# Substitutions in a minibinder against an MqsA family antitoxin

The target is a type II toxin-antitoxin system MqsA family antitoxin from Burkholderiaceae.

Target sequence: MTHIRAALQRKACPNCGSGQASEITYSDTQEFRGITLDLDGLRASVCSQCGQRWFSAEQTEANHATMKQAYVAKREQLREKLGLLSGVEIARLREAFGLSQKEASELFGGGPKSFNKYESGEVLQSQAMDKLLRITAFFGDRAIDFLRHGHGREQMANGAAPRNCVENRLSSSAAKPRSQ

Starting binder: MKFIEVYDEKTGETYDVAVNIEEHPDDEIHLDLYIDMPNGSEEYVNITVTSEDGTPSDEEIRSLIKEALEYIRENQ

Backbone model:
């Protein structure tokens, strides 16, 4: 049986209800998004009566910020190691093409709000996305136009990459006749 | 305290969640969830489950977090 509710801020021991809290700091090591984080200075409450450890809302907020800072630092190390575009570079590319973050997220296929996350540094783009962005930067507006209109697969299936992609006067023996 | 990323297919958003798990008498497991929402707010949600098998797996925790996200959306 599962019950979900808005949680109250904790001010008393959740185990015995009567002990006074003292704050400790501690360290931990965790995997997050495939990256090992060494977290120092995490905060917790310990009950004076029963020894139960718990976390206040304030302590939780601080611990979450500590984790995010550690993640950002480790992610930047990975980005540099792999030579991926920075969030600033991605924003400049997007702005150069006149795209909003929403438009870019839809056009490049990274999922909703992906460009918000790449540009803020919240999430590192995949190597495949990075290559797509680099190709787009190199070919400019033609690449943007292709992504917008490349869903016309029938033109491409008829040899669109060579010169014949725009001519439907060429019949093929396998093509469906002009049916209505 | 455990830090978990959850992708929710219904919103297409990824959520960073701080999770504390407490075992209580009568096979109750309490999860305190601290969720950073995309709009910058933080949601604090408690989930109580009954489980004879003890602490939920990471996969089970992610599923419970998605239920909590739905609860949050329905109660806004």
């Amino acid at each position: 049986m599962t019950h979900i509710r808005a949680a109250l801020q904790r001010k008393a021991c959740p185990n015995c209800g009567s002990g006074q809290a003292s704050e400790i700091t501690y360290s931990d090591t965790q995997e997050f998004r495939g990256i090992t984080l060494d977290l120092d200075g995490l905060r917790a409450s310990v009950c004076s009566q029963c020894g139960q450890r718990w976390f206040s809302a304030e302590q939780t907020e601080a611990n979450h910020a500590t984790m995010k800072q550690a993640y950002v630092a480790k992610r930047e190390q990975l980005r540099e190691k792999l030579g991926l575009l920075s969030g600033v570079e991605i924003a400049r590319l997007r702005e150069a093409f006149g795209l909003s973050q929403k438009e870019a997220s839809e056009l490049f296929g990274g999922g909703p709000k992906s460009f918000n996350k790449y540009e803020s540094g919240e999430v590192l783009q995949s190597q495949a996305m990075d290559k797509l962005l680099r190709i787009t930067a190199f070919f400019g507006d033609r690449a943007i136009d292709f992504l917008r209109h490349g869903h016309g697969r029938e033109q491409m299936a008829n040899g669109a990459a060579p010169r014949n992609c725009v001519e439907n006067r060429l019949s093929s023996s396998a093509a469906k006749p002009r049916s209505q | 305290m455990k830090f978990i990323e959850v992708y929710d297919e219904k919103t297409g958003e990824t959520y960073d969640v701080a999770v504390n798990i407490e075992e209580h008498p009568d096979d109750e497991i309490h999860l305190d969830l601290y969720i950073d929402m995309p709009n910058g707010s933080e949601e604090y949600v408690n989930i109580t489950v009954t489980s004879e098998d003890g602490t939920p797996s990471d996969e089970e925790i992610r599923s419970l977090i998605k239920e909590a996200l739905e609860y949050i959306r329905e109660n806004q």

All structures and binding effects here are computed, not measured, and may be mistaken.

## Round 1: E13L+N20L

E13L+N20L ranks far worse than the starting design. Binder Glu13 forms a salt bridge with target Lys113, which leucine cannot make, and binder Asn20 rests on target Phe55. The variant cannot be placed reliably, and either substitution could be responsible.

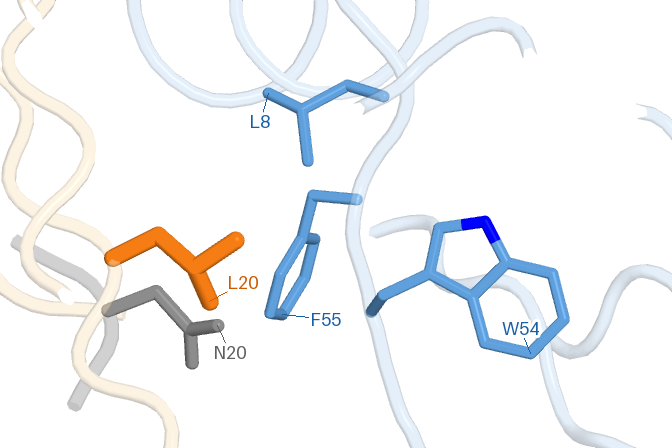
N20L beside target Leu8, Trp54 and Phe55, with the old side chain gray, the new one orange and target residues blue. Here and below, any dashes link polar atoms that lie close in one sampled model; the text follows the consensus of the predictions, so the two can differ.

## Round 2: E5L+D32A

With E5L+D32A, predicted affinity is lower than at the start. Binder Leu5 still touches target Phe32 and Arg33, but removing the carboxylates ends the salt bridges to target Arg33 and Arg10. Links to target Lys113 and Lys117 also disappear, so no single loss can be blamed.

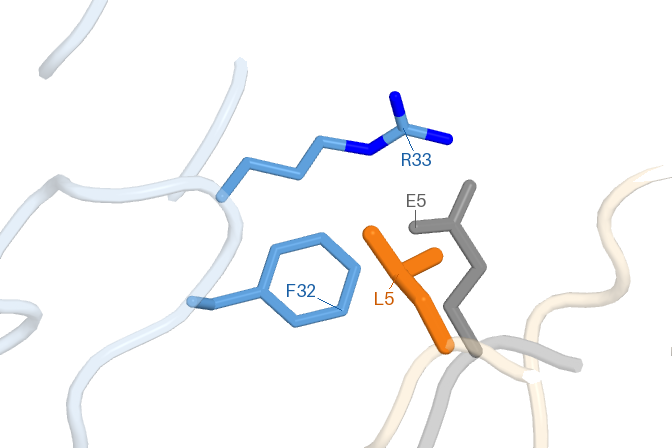
E5L beside target Phe32 and Arg33.

## Round 3: D16N

D16N makes the modelled interaction much weaker, leaving no dependable pose. Binder Asp16, on strand 2, pairs with target Arg33. Asparagine is similar in size but neutral, which suggests that the negative charge matters despite the nearby target Glu122.

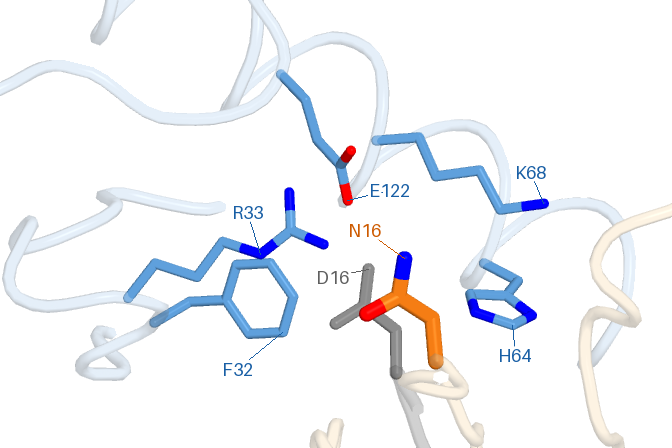
D16N with target Phe32, Arg33, His64, Lys68 and Glu122.

## Round 4: F3V

Predicted affinity is far lower with F3V. Binder Phe3, on strand 1, nestles among target residues including Phe32, Leu39 and Met67. The variant's placement is uncertain, but valine is probably too short to fill this largely hydrophobic site.

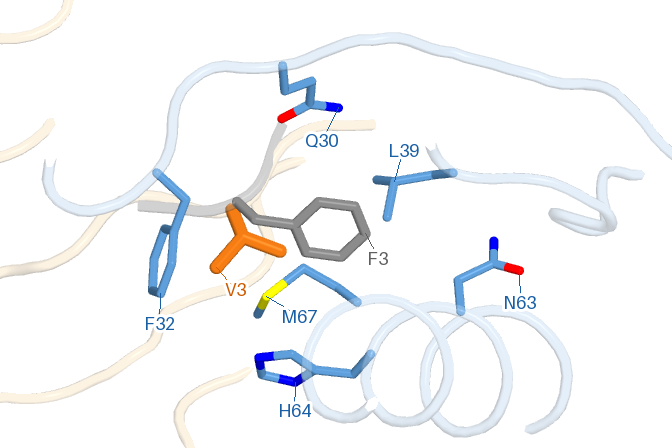
F3V laid onto the earlier pose, among target Gln30, Phe32, Leu39, Asn63, His64 and Met67.

## Round 5: E5L+A18F

E5L+A18F ranks worse than the start. Binder Ala18 touches target His64, whereas the larger Phe18 also reaches Asn63 and Met67. The pose shifts and binder Phe3 loses some of its original packing. Crowding may contribute, but Leu5 again gives up the salt bridge to target Arg33.

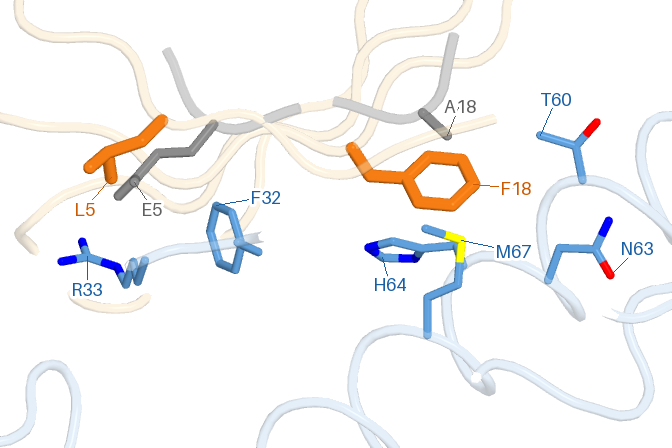
E5L+A18F with target Phe32, Arg33, Asn63, His64 and Met67.

## Round 6: F3L+E42M

The modelled interaction gets stronger with F3L+E42M, which becomes the best design so far. Binder Leu3 keeps the backbone hydrogen bond to target Gln30 and lies against Phe32, Met67 and Lys68. On strand 4, binder Met42 removes a negative charge near target Glu61 and contacts His64. Relief of repulsion and altered packing are both plausible causes, and neither substitution is tested alone.

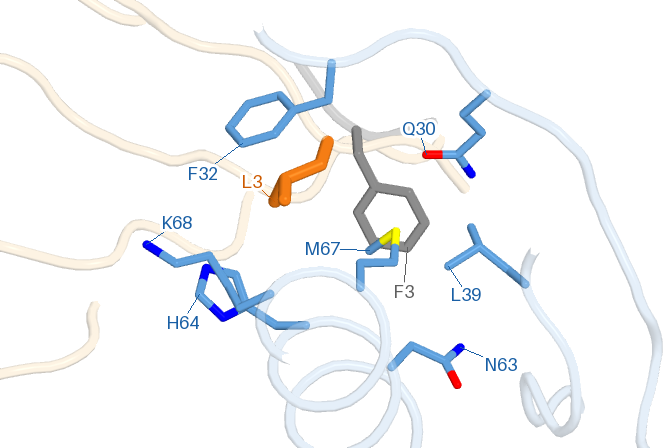
F3L among target Gln30, Phe32, Met67 and Lys68.

## Round 7: I4V

I4V ranks about level with the new best design and is not kept. Either side chain only grazes target Phe32. Binder Met42 loses its contact with target His64, hinting that this contact contributes little.

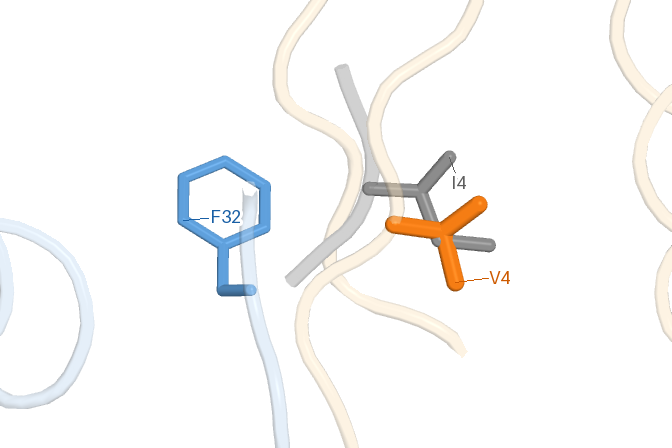
I4V near target Phe32.

## Round 8: D16N+E67D

D16N+E67D gives much lower predicted affinity, with no trustworthy pose. In the best design so far, binder Asp16 pairs with target Arg33 and Lys68, while Glu67 on the binder's helix hardly reaches target Ile4. Given round 3, the lost charge at position 16 is the likelier cause.

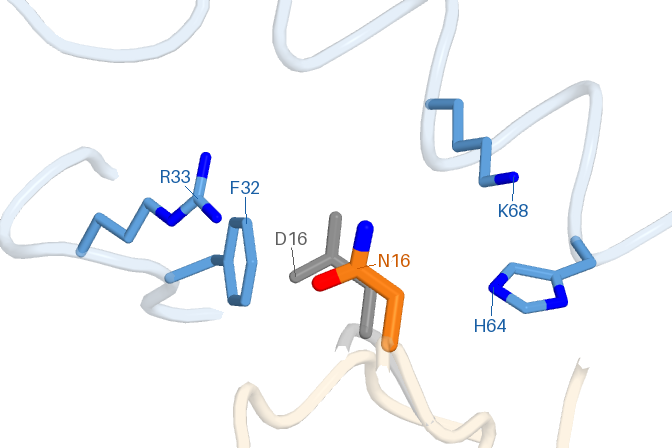
D16N with target Phe32, Arg33, His64 and Lys68.

## Round 9: Y44I

Y44I leaves the modelled interaction essentially unchanged and is set aside. Binder residue 44 pairs with target Ala7 backbone to backbone, which needs no aromatic ring. Isoleucine adds contact with target Ala57, while binder Asp36 loses its salt bridge to target Lys68.

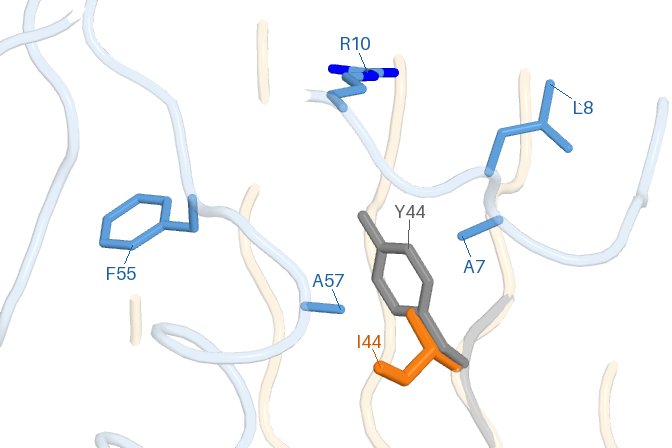
Y44I near target Ala7, Leu8 and Ala57.

## Round 10: E67F

E67F ranks worse than the best design so far. Binder Glu67 is peripheral, and phenylalanine finds no lasting target partner there. The contacts do not explain the decline.

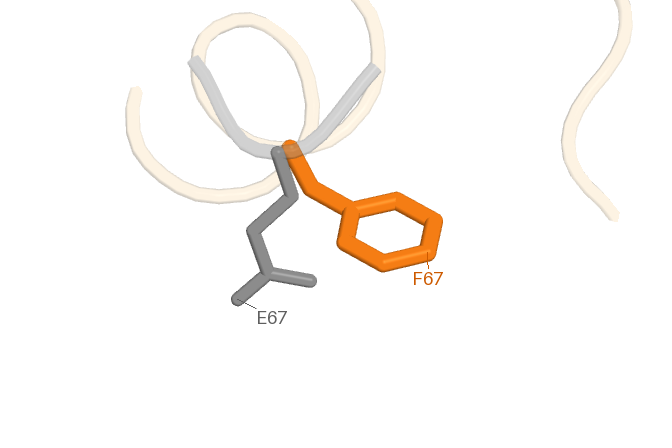
E67F, with no target residue close enough to draw.

## Round 11: L3Y+V45R

With L3Y+V45R, the modelled interaction gets far weaker and the binder has no reliable placement. Tyrosine may bring a poorly accommodated hydroxyl toward target Phe32 and Met67. Arginine adds bulk and positive charge where binder Val45 skims target Ile4 and Arg5. Either could do the damage.

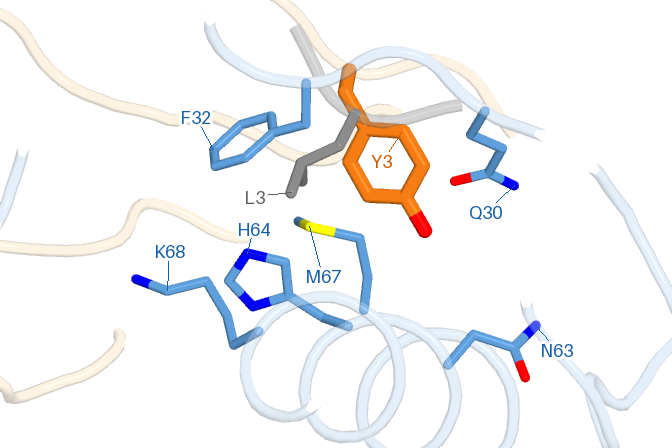
L3Y among target Gln30, Phe32, Met67 and Lys68.

## Round 12: A18S

Predicted affinity is higher with A18S, which is carried forward alongside F3L+E42M. Binder Ser18, on strand 2, retains alanine's packing against target His64 and adds a hydrogen bond to it. Although binder Asp16 and Asp36 lose contacts with that histidine, a small hydroxyl-bearing side chain appears to suit its polar ring.

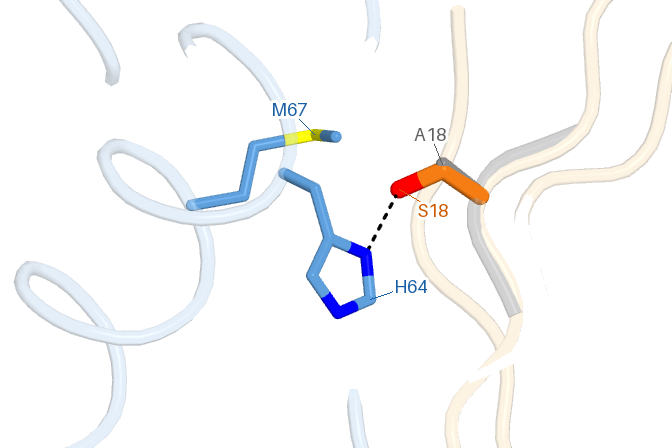
A18S beside target His64 and Met67.

## Round 13: D32Y+Y71F

D32Y+Y71F ranks about the same as the best design so far and is not adopted. Binder residue 32 trades its salt bridge with target Arg10 for packing on Leu8, while binder residue 71 loses steady contact with target Ile4 and Arg5. These changes may offset one another, or each may matter little.

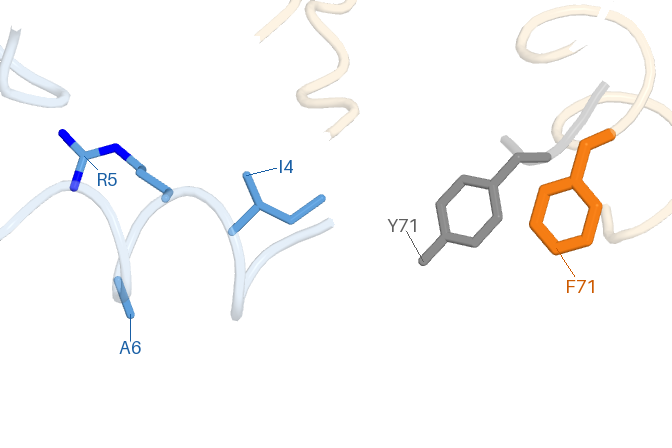
Y71F near target Ile4, Arg5 and Ala6.

## Round 14: E22I+Y44S

E22I+Y44S ranks better, and both substitutions join the best design so far. Binder Ile22 replaces a salt bridge to target Arg10 with packing against Arg10 and Pro14. Nearby, binder His24 gains a hydrogen bond to that arginine, and binder Pro25 meets target Asn15. Binder Ser44 sheds tyrosine's packing but keeps the backbone pairing with target Ala7. A closer fit to the target's loop may explain the gain, though the substitutions are not separated.

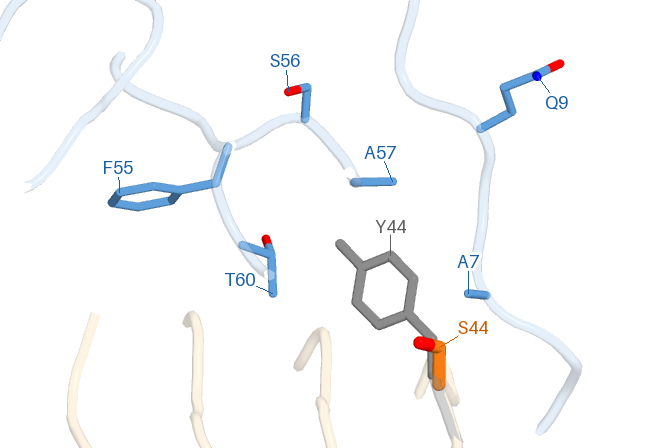
Y44S near target Ala7, Ala57 and Thr60.

## Round 15: T48V

Predicted affinity hardly moves with T48V, so threonine stays. Binder Val48 preserves the backbone pairing with target His3 and packs against it, perhaps compensating for the lost hydrogen bonds to target Arg5 and between binder Ser44 and target Ala7.

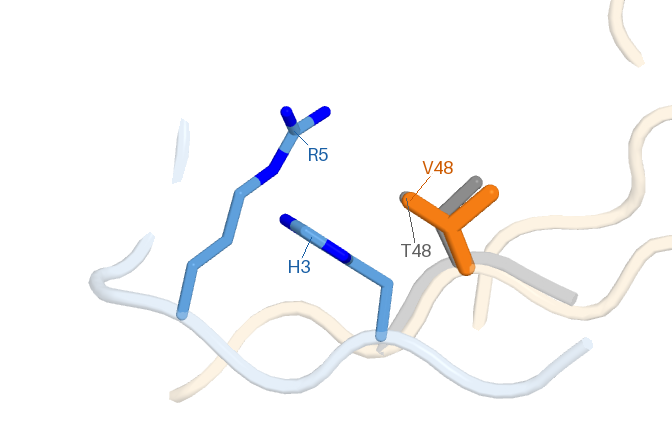
T48V beside target His3 and Arg5.

## Round 16: M42F+V49L

M42F+V49L makes no clear difference to the ranking and is dropped. Binder Phe42 has less contact with target His64 than methionine does, while binder Leu49 gains packing on target Thr2. Together, these larger side chains offer no evident advantage.

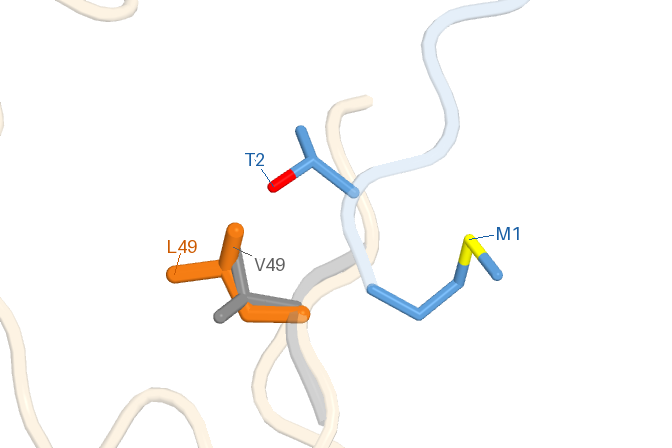
V49L beside target Met1 and Thr2.

## Round 17: I4W

The modelled interaction is about as strong with I4W, and isoleucine is retained. Even tryptophan only brushes target Phe32, although binder Lys2 gains contact with target Gln30. As in round 7, position 4 seems to sit outside the main interface.

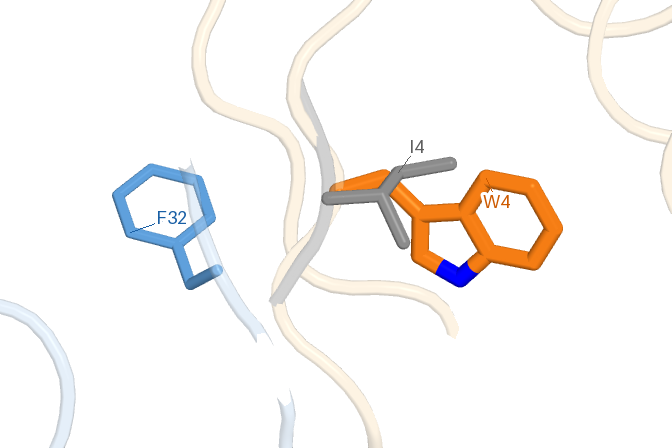
I4W near target Phe32.

## Round 18: M1E+S18N

M1E+S18N ranks far worse than the best design so far. Binder Met1 lies against target Phe55, Thr60, Asn63 and Met67, and glutamate loses all of this packing. The pose shifts, and binder Asn18 meets target Phe32 instead of hydrogen bonding to His64. A charge probably suits the methionine's site poorly, but the larger residue at position 18 may also contribute.

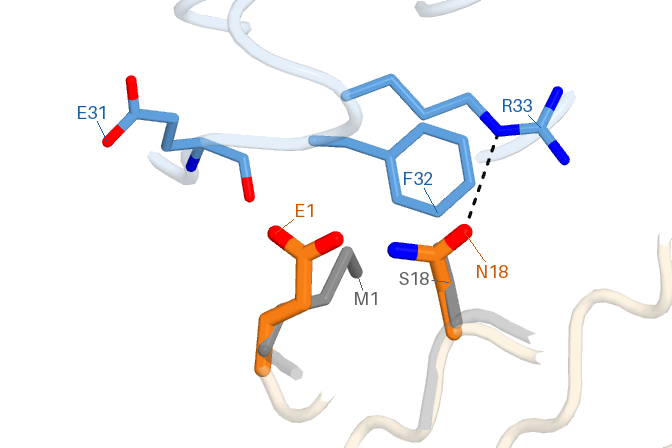
M1E+S18N with target Glu31, Phe32 and Arg33, the old binder laid onto the new pose.

## The final design and what the target wants

The best design overall comes from round 14. It carries F3L+A18S+E22I+E42M+Y44S, ranks far better than the start and has a confidently predicted interface.

Final binder: MKLIEVYDEKTGETYDVSVNIIEHPDDEIHLDLYIDMPNGSMESVNITVTSEDGTPSDEEIRSLIKEALEYIRENQ

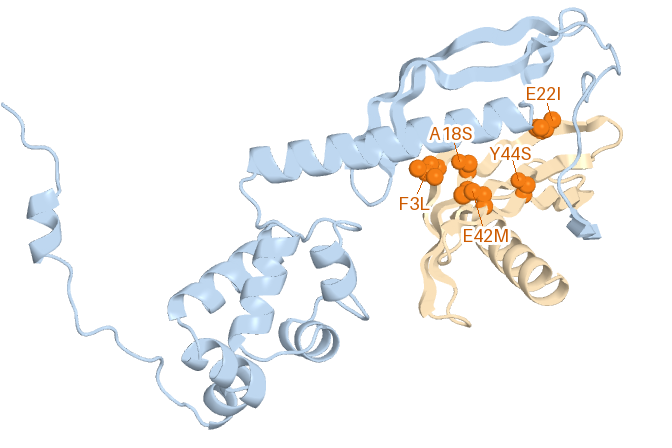
The final complex, with the target pale blue, the binder pale orange and side chains that differ from the start as orange spheres.

The predictions favor a binder whose strand 4 pairs with the target's N-terminal segment through the backbone of positions 44, 46, 48 and 50. Side chains at 44 and 48 have some freedom. Hydrophobic packing comes from binder Met1 and Leu3, against the surface formed by target Phe32, Phe55 and Met67.

The clearest polar preferences are for aspartate at binder position 16, facing target Arg33 and Lys68, and serine at 18, facing target His64. Evidence from paired substitutions also favors isoleucine at 22 against the target's Arg10 and Pro14, and an uncharged residue at 42 near target Glu61.

The predictions argue against neutralizing binder Asp16, shrinking position 3 to valine or placing phenylalanine at 67. Less certainly, because the changes come in pairs, they discourage a charge at 1 or 45, tyrosine at 3, bulk at 18, and leucine at 5, 13 or 20.